Designing a minibinder against a DUF4864 domain-containing protein

The target is a DUF4864 domain-containing protein from a Paracoccaceae bacterium.

Target sequence: MKTIIFSLFLLIWPTASFASDTDTIEIQETISQQISSFQVDDFEKAFTFASPSIKSMFGNSKNFGKMVRRGFPMVWRTKGVTYLELSILNGDPVQRVMITDINAEIFILNYIMTKTDKGWKIRGVTIDERPST

Starting binder sequence: SSEEIRRLFRELVEQVLEIMRENGDEEAYELLQELVERLMKKPNQDNFQFFIQFLERILEREEEEASQ

Backbone model:
Amino acid sequence: MKTIIFSLFLLIWPTASFASDTDTIEIQETISQQISSFQVDDFEKAFTFASPSIKSMFGNSKNFGKMVRRGFPMVWRTKGVTYLELSILNGDPVQRVMITDINAEIFILNYIMTKTDKGWKIRGVTIDERPST
Amino acid sequence: SSEEIRRLFRELVEQVLEIMRENGDEEAYELLQELVERLMKKPNQDNFQFFIQFLERILEREEEEASQ
Repeated sequence: MKTIIFSLFLLIWPTASFASDTDTIEIQETISQQISSFQVDDFEKAFTFASPSIKSMFGNSKNFGKMVRRGFPMVWRTKGVTYLELSILNGDPVQRVMITDINAEIFILNYIMTKTDKGWKIRGVTIDERPST
Repeated sequence: SSEEIRRLFRELVEQVLEIMRENGDEEAYELLQELVERLMKKPNQDNFQFFIQFLERILEREEEEASQ
């Protein structure tokens, strides 16, 4: 009886842990959906994941798409996405993401996230420079 | 002061715009002008950081092309 109860508790614990970490899941889903939209040049859909301030800056998805292609080509054509740590910076979640581009080059991006009434949105992205020793 | 920082930022942007014009990239030139005007009309810290990263990426590409 104790062993059966312990096994059921372990099974519930991993499942409940994933469910209780809803913000992390939603943040990563938002980032994944935007990157997937870039792969098929659906910049209108990709733009929906941007925060209101980013939307106001670009004005429309066409401008947003041009900027992404010119400034962030590693997310426009992407070979791999690995989610690293999620932290808090100035009260906002920052999701670090390792991007492997089409040339197999590795980039570390910091996605600054904000919660809106329509879900998590991307408020900014920075690219880490490789640390020097 | 923030007014001084904005002036220096505009000077940096004008240098990048000149590079775009010299390269004949009229579409990028006009786009960059519009984005800068939107940013300066309604300043936002996150939008400044995002735009600085974009400018740095553009300048990095120009340095790479010049070294070829």

All structures and binding effects here are computed rather than measured, and they may be mistaken.

1. What happens when the binder takes R38H in helix 2 and R61Q in helix 3? Result: Predicted binding is essentially unchanged, and the starting design stays. R38 lies against target M57 and G59; histidine keeps the M57 contact and hydrogen-bonds to its backbone. R61 hydrogen-bonds to the backbone of target R70, which the shorter glutamine only grazes. Elsewhere, binder E62 gains a salt bridge to R70 while binder E27 loses its bridge to target K66, so gains and losses may cancel.

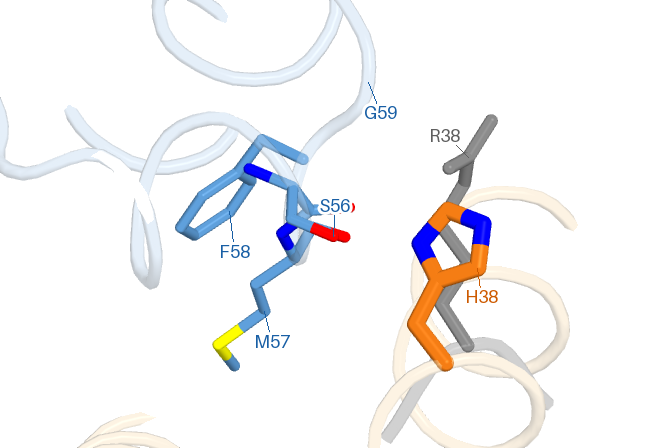
R38H beside target S56, M57, F58 and G59, with the old side chain in gray, the new one in orange and target residues in blue. Each close-up shows one of several predicted models, with close polar atoms joined by dashes; some don't hold up in repeat predictions, and the text doesn't count them.

2. What does N47W, early in binder helix 3, do? Result: It is predicted to weaken binding and is dropped. N47 hydrogen-bonds to the backbone of target S53 and touches target M57. The mutant cannot be placed reliably, so its contacts are unknown, but a large indole ring is plausibly a poor substitute for a small amide so close to the target's main chain.

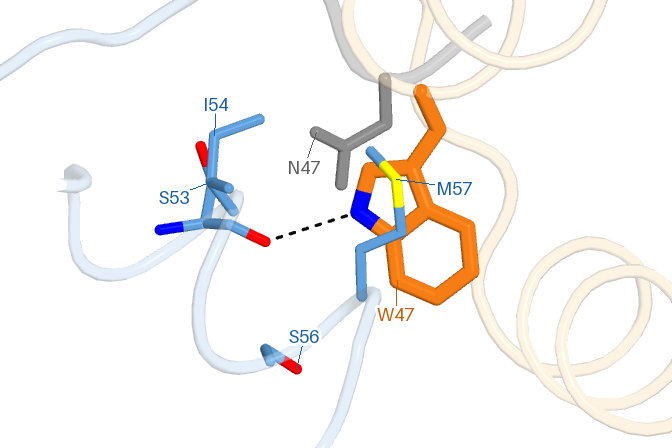
N47W with target S53, I54, S56 and M57.

3. Suppose two residues of binder helix 3 trade places, through F54R and R57F? Result: Predicted affinity is much lower, and the swap is discarded. F54 rests against target M67 and G71, while R57 hydrogen-bonds to the G71 backbone and touches target I127. No dependable pose emerges. The swap probably brings a charge to a nonpolar patch and removes a hydrogen-bond donor, though the two effects cannot be separated.

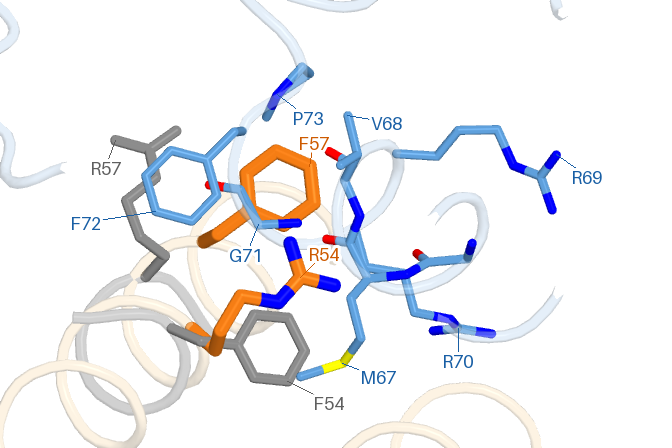
F54R and R57F laid onto the earlier design's pose, with target residues K66 through P73.

4. How does binder helix 2 respond to L31I with R38Q? Result: The pair is disfavored by the calculation and is not kept. L31 ordinarily meets target N63 and K66, and R38 meets target M57 and G59. Isoleucine branches nearer the backbone than leucine, and glutamine gives up arginine's charge and reach. With the mutant's position uncertain, either could be responsible.

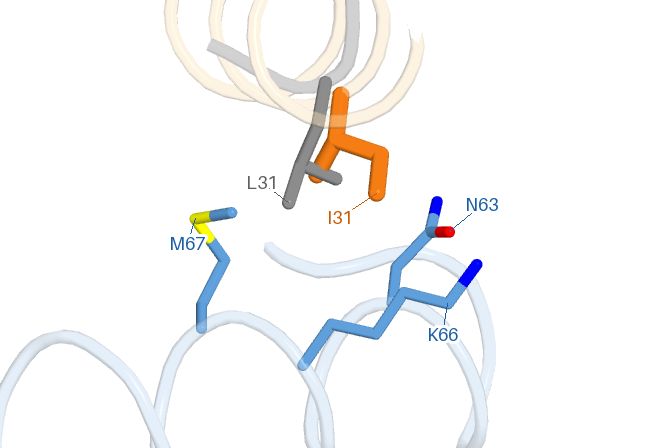
L31I with target N63, K66 and M67.

5. What about Q53S and F54M, neighbors in binder helix 3? Result: Predicted binding is improved, and this mutant becomes the best design so far. Serine keeps glutamine's contact with target T126. Methionine keeps phenylalanine's contacts with target M67 and G71 and also reaches F72. Binder F50 and R57 now touch target G124 and F107, respectively, and binder R38 hydrogen-bonds to the target M57 backbone. A smaller residue beside a flexible one may let the helix settle better, but the credit belongs to the pair.

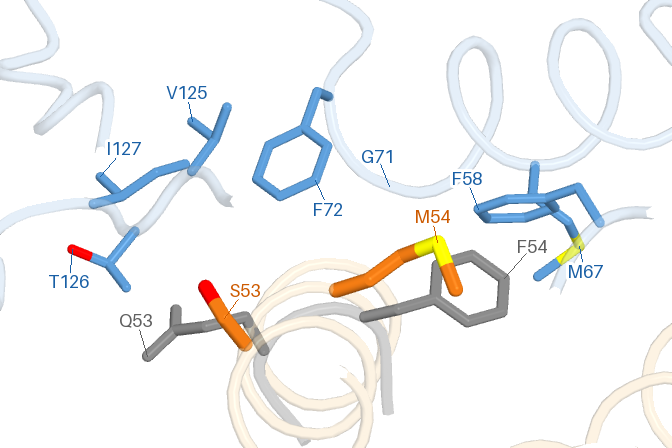
Q53S and F54M with target F58, M67, G71, F72 and V125 through I127.

6. What follows from L31H alone in binder helix 2? Result: It is predicted to weaken binding sharply and is rejected. In the best design so far, L31 nestles against target N63, K66 and M67. The mutant has no trustworthy pose. A flat, polar ring is probably ill suited to a site formed partly by methionine and the hydrocarbon stem of lysine.

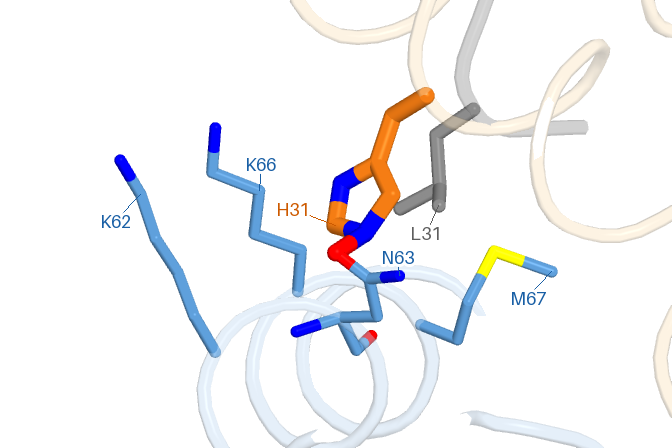
L31H with target K62, N63, K66 and M67.

7. And if L31H is combined with D25S, in the loop before binder helix 2? Result: Predicted binding is again greatly reduced, so neither mutation is kept. Serine cannot make the salt bridge that D25 forms with target R70, and the leucine against target N63, K66 and M67 is gone too. The pose is unreliable, and since L31H does comparable damage alone, we learn little about D25.

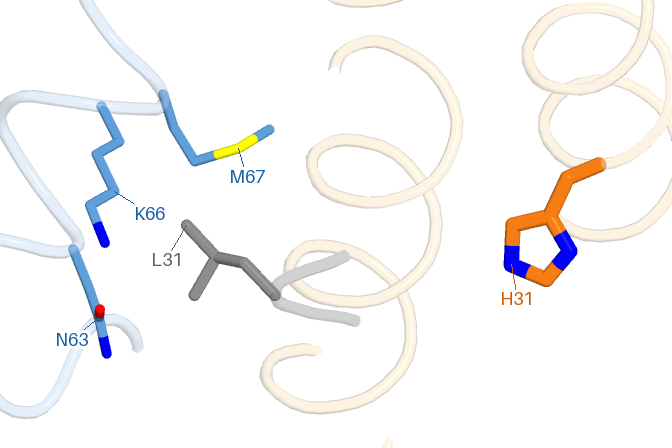
L31H laid onto the earlier design's pose, with target N63, K66 and M67.

8. How does M54L, exchanging one nonpolar side chain for another in binder helix 3, compare? Result: It is predicted to destabilize the complex, and M54 stays. Leucine touches target M67, G71 and F72 just as methionine does, but its neighbors suffer. Binder S53 loses target T126, binder R57 loses F107, and binder I58 loses G71. The branched side chain may hold the helix in a slightly different position from the one that flexible methionine allows.

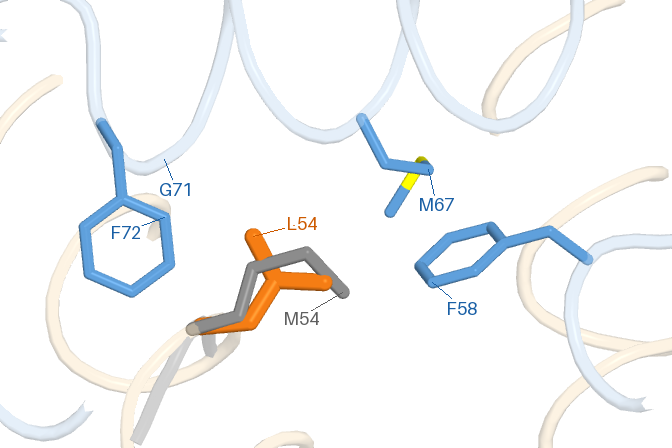
M54L with target F58, M67, G71 and F72.

9. What does reversing a charge in binder helix 2, with R38E, do? Result: Predicted affinity is lower, so the arginine remains. R38 hydrogen-bonds to the backbone of target M57 and F58, whereas glutamate only brushes M57. Backbone carbonyls near the end of a helix welcome hydrogen-bond donors, and glutamate has none on its side chain, which likely explains the loss.

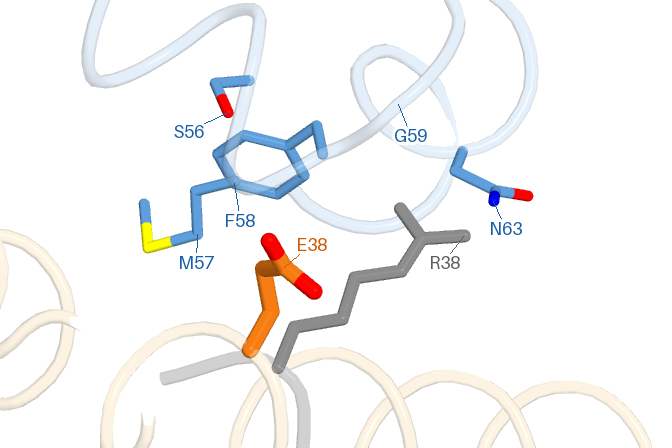
R38E with target S56 through G59 and N63.

10. What if one leucine in binder helix 2 grows and another shrinks, through L31Y and L35A? Result: The calculation strongly disfavors this mutant, and it is set aside. L31 contacts target N63, K66 and M67, and L35 covers target F58 and M67. No reliable complex is obtained. Tyrosine may crowd the first site while alanine leaves the second underfilled, but neither is tested alone.

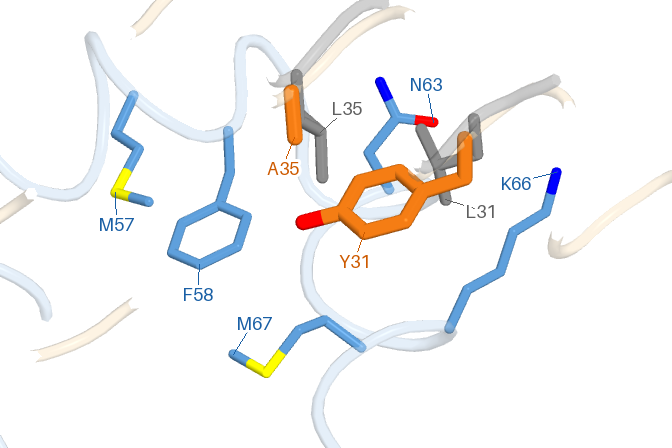
L31Y and L35A with target M57, F58, N63, K66 and M67.

11. What comes of removing a methyl group from binder helix 2 with A28G? Result: The mutation is predicted to strengthen binding and joins the best design so far. Alanine presses against target R70, while glycine hardly meets it. Binder E27 gains a salt bridge to R70, although binder R38 loses its hydrogen bond to the target M57 backbone. Glycine usually costs a helix some stability, but here the extra room may let R70 pair with the glutamate.

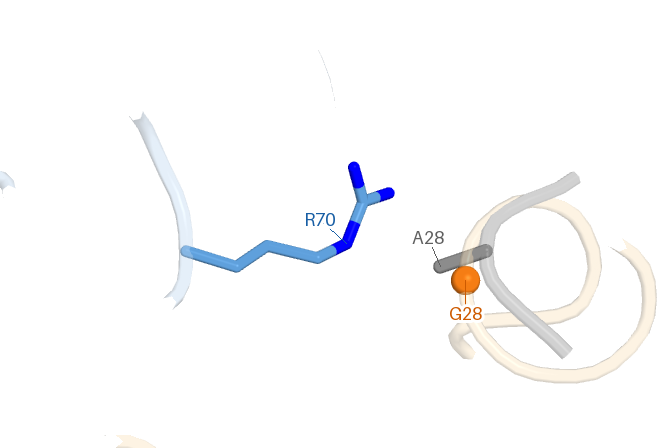
A28G with target R70.

12. How does the binder fare with G28F and L39N, both in helix 2? Result: Predicted binding is reduced, and the pair is not carried forward. Unlike glycine, phenylalanine lies firmly against target M67 and R70. Asparagine hydrogen-bonds to the target M57 backbone, where L39 had no steady contact. However, binder E27 loses both its contact with target K66 and its salt bridge to R70. The ring may displace that charge pairing, though L39N could also contribute. Added contacts need not make a better design.

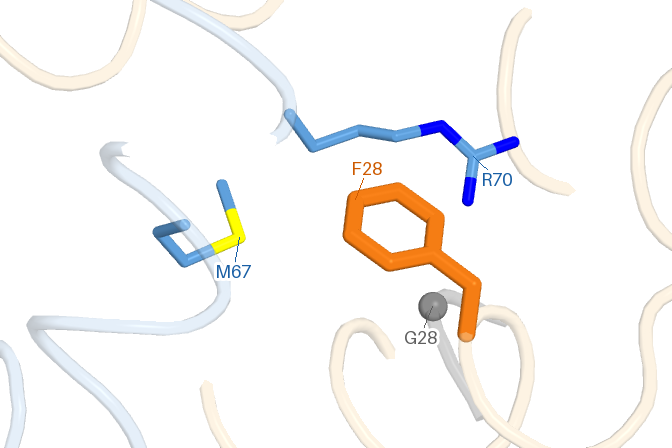
G28F with target M67 and R70.

13. What is the effect of L31V, a shorter aliphatic residue in binder helix 2? Result: Predicted affinity is about the same, and L31 is retained. Valine holds on to target N63 and M67 but misses K66. Binder E34 and N47 gain hydrogen bonds to target N63 and the target S53 backbone, respectively, while binder S53 loses its hold on target V125 and T126. A small nonpolar residue seems tolerable here, which suggests that early branching alone does not explain mutant 4.

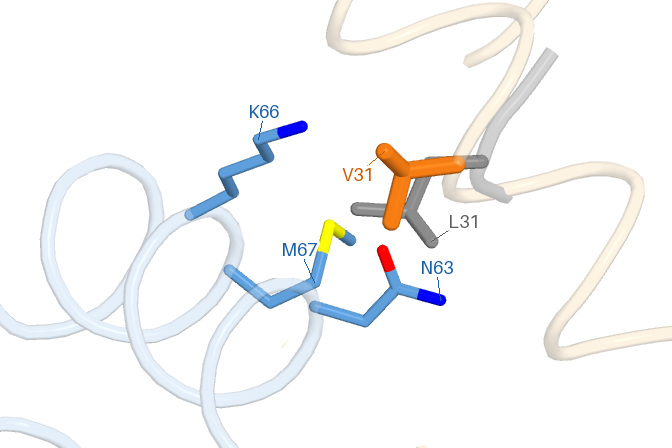
L31V with target N63, K66 and M67.

14. What do F50H and E64R do in binder helix 3? Result: Together they are predicted to destabilize the complex and are dropped. F50 touches target I54, M57, F58, F72, G124 and V125. Histidine keeps only I54 and G124, adding a hydrogen bond to the target R123 backbone. E64 forms a salt bridge with target R130, whereas arginine there finds no steady partner. The lost packing, the lost charge pair or both could account for the decline.

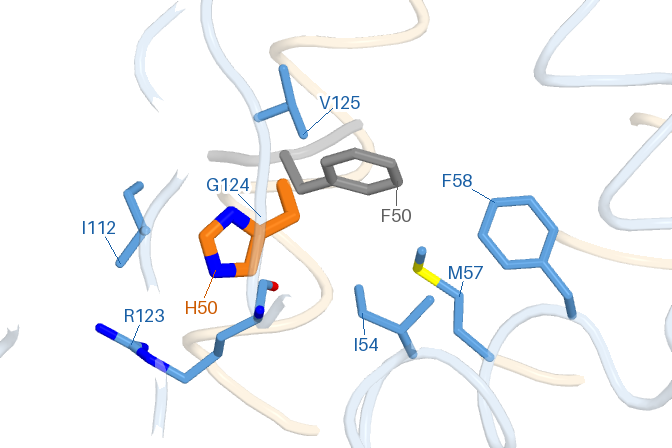
F50H with target I54, M57, F58, I112 and R123 through V125.

15. What happens with M20F in binder helix 1 and F50T in helix 3? Result: The calculation favors this mutant, making it the best design so far. F20 lies against target R70, which methionine only skimmed, and aromatic rings are good partners for arginine. T50 exchanges phenylalanine's broad nonpolar contact for a hydrogen bond to the target V125 backbone. Binder N47 gains a bond to the target S53 backbone, while binder S53 loses its own to V125. A small hydroxyl may suit this strand edge, so the large ring appears dispensable, but neither mutation is isolated.

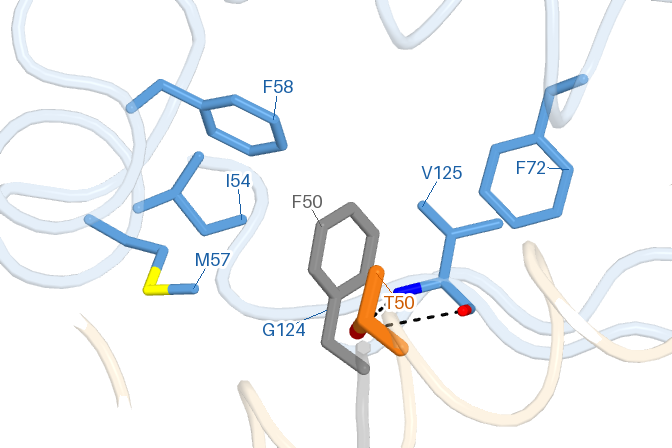
F50T with target I54, M57, F58, F72, G124 and V125.

16. What about L35T in binder helix 2 with N44D in the following loop? Result: Predicted binding is greatly reduced, and the mutant is discarded. L35 sits against target F58 and M67, while N44 only lightly meets target S53. The mutations shrink a nonpolar side chain and add a negative charge near the interface. Without a credible pose, the contacts cannot tell us which matters.

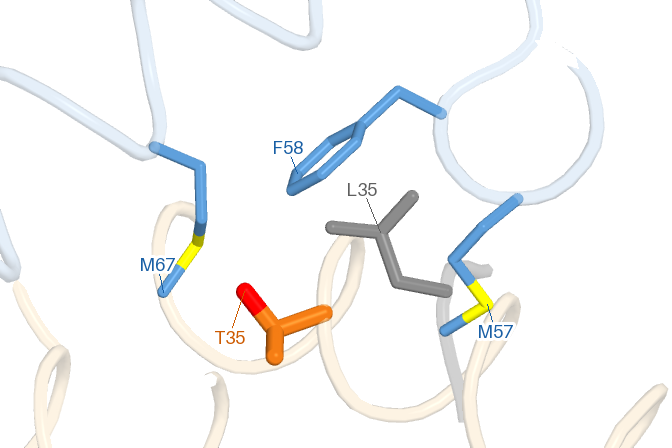
L35T laid onto the earlier design's pose, with target M57, F58 and M67.

17. How do R38V in binder helix 2 and S53P in helix 3 perform? Result: They are predicted to weaken binding, and both are left behind. R38 hydrogen-bonds to the target S56 backbone, which valine cannot do. Binder S53 touches target F72 and T126 and hydrogen-bonds to the I127 backbone; proline keeps only T126. Binder N47 and T50 lose their backbone bonds to the target as well. Proline may distort the helix, although losing the arginine could also be costly.

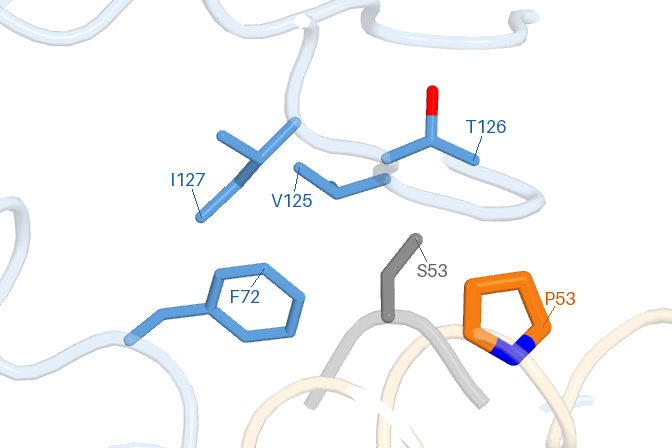
S53P with target F72, V125, T126 and I127.

18. What if L35T is paired with F51M in binder helix 3? Result: Predicted affinity is higher, and this becomes the best design so far. T35 touches target M57 and F58, where leucine touched F58 and M67. M51 keeps phenylalanine's contact with target M57 and adds F58, and binder M54 now reaches target V68. The slimmer side chains may fit together better around this nonpolar patch. Since L35T also appears in mutant 16, its partner evidently matters: F51M may compensate for it, N44D may be harmful, or both.

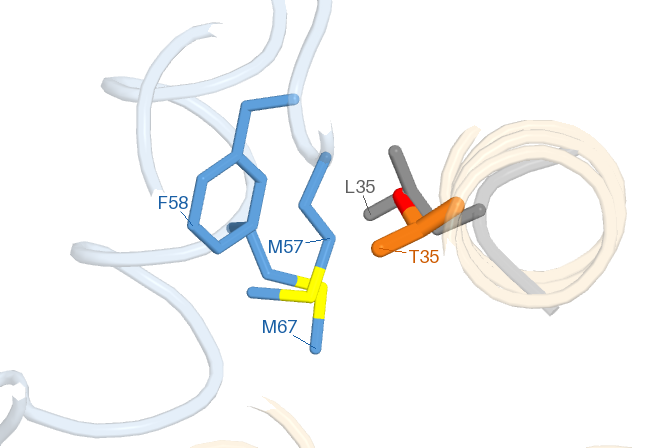
L35T with target M57, F58 and M67.

19. What do E22Q in binder helix 1 and Q45E in helix 3 change? Result: Predicted binding is effectively unchanged, and the previous design stands. Neither position has a steady target contact before or after, and the net charge is the same. Binder D46 and R57 pick up contacts with target R123 and I127, respectively, to no clear benefit.

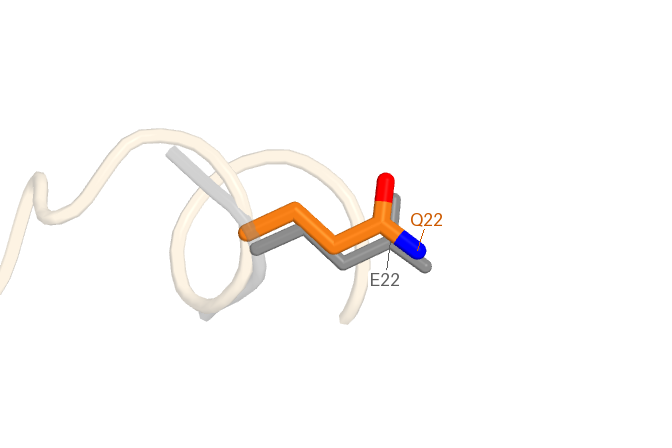
E22Q, with no target residue close enough to be drawn.

The best design overall is mutant 18, which carries M20F, A28G, L35T, F50T, F51M, Q53S and F54M. Its predicted binding is much stronger than that of the starting design, and its interface is modelled with confidence.

Final binder sequence: SSEEIRRLFRELVEQVLEIFRENGDEEGYELLQETVERLMKKPNQDNFQTMISMLERILEREEEEASQ

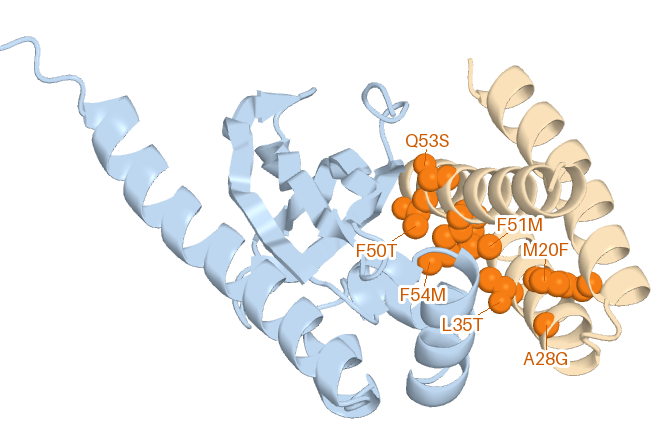
The whole final complex, with the target in pale blue, the binder in pale orange and side chains that differ from the start as orange spheres.

What does this target want from a binder? The predictions favor flexible nonpolar side chains over the patch formed by target M57, F58, M67, V68, G71 and F72. Binder M51 and M54 supply them, with T35 alongside M51 and an aliphatic residue, leucine or valine, at binder position 31. Along target V125 to I127, they favor the small hydroxyl residues of binder T50 and S53, which hydrogen-bond to the backbone, although each arrived with another mutation.

Around target K66 and R70, the favored arrangement has acidic partners in binder D25 and E27, room left by G28, and the ring of F20 against R70. Binder D46 pairs with target R123, binder N47 and R61 bond to the backbone of target S53 and R70, and a residue able to donate hydrogen bonds, such as arginine, suits binder position 38.

On the binder, the predictions argue against histidine at 31, glutamate at 38, tryptophan at 47 and leucine at 54, each tested alone. Evidence from pairs also discourages bulk at 28, tyrosine at 31, proline at 53 and arginine at 54. Throughout, the calculation seems to reward side chains that fit together more than the sheer amount of contact.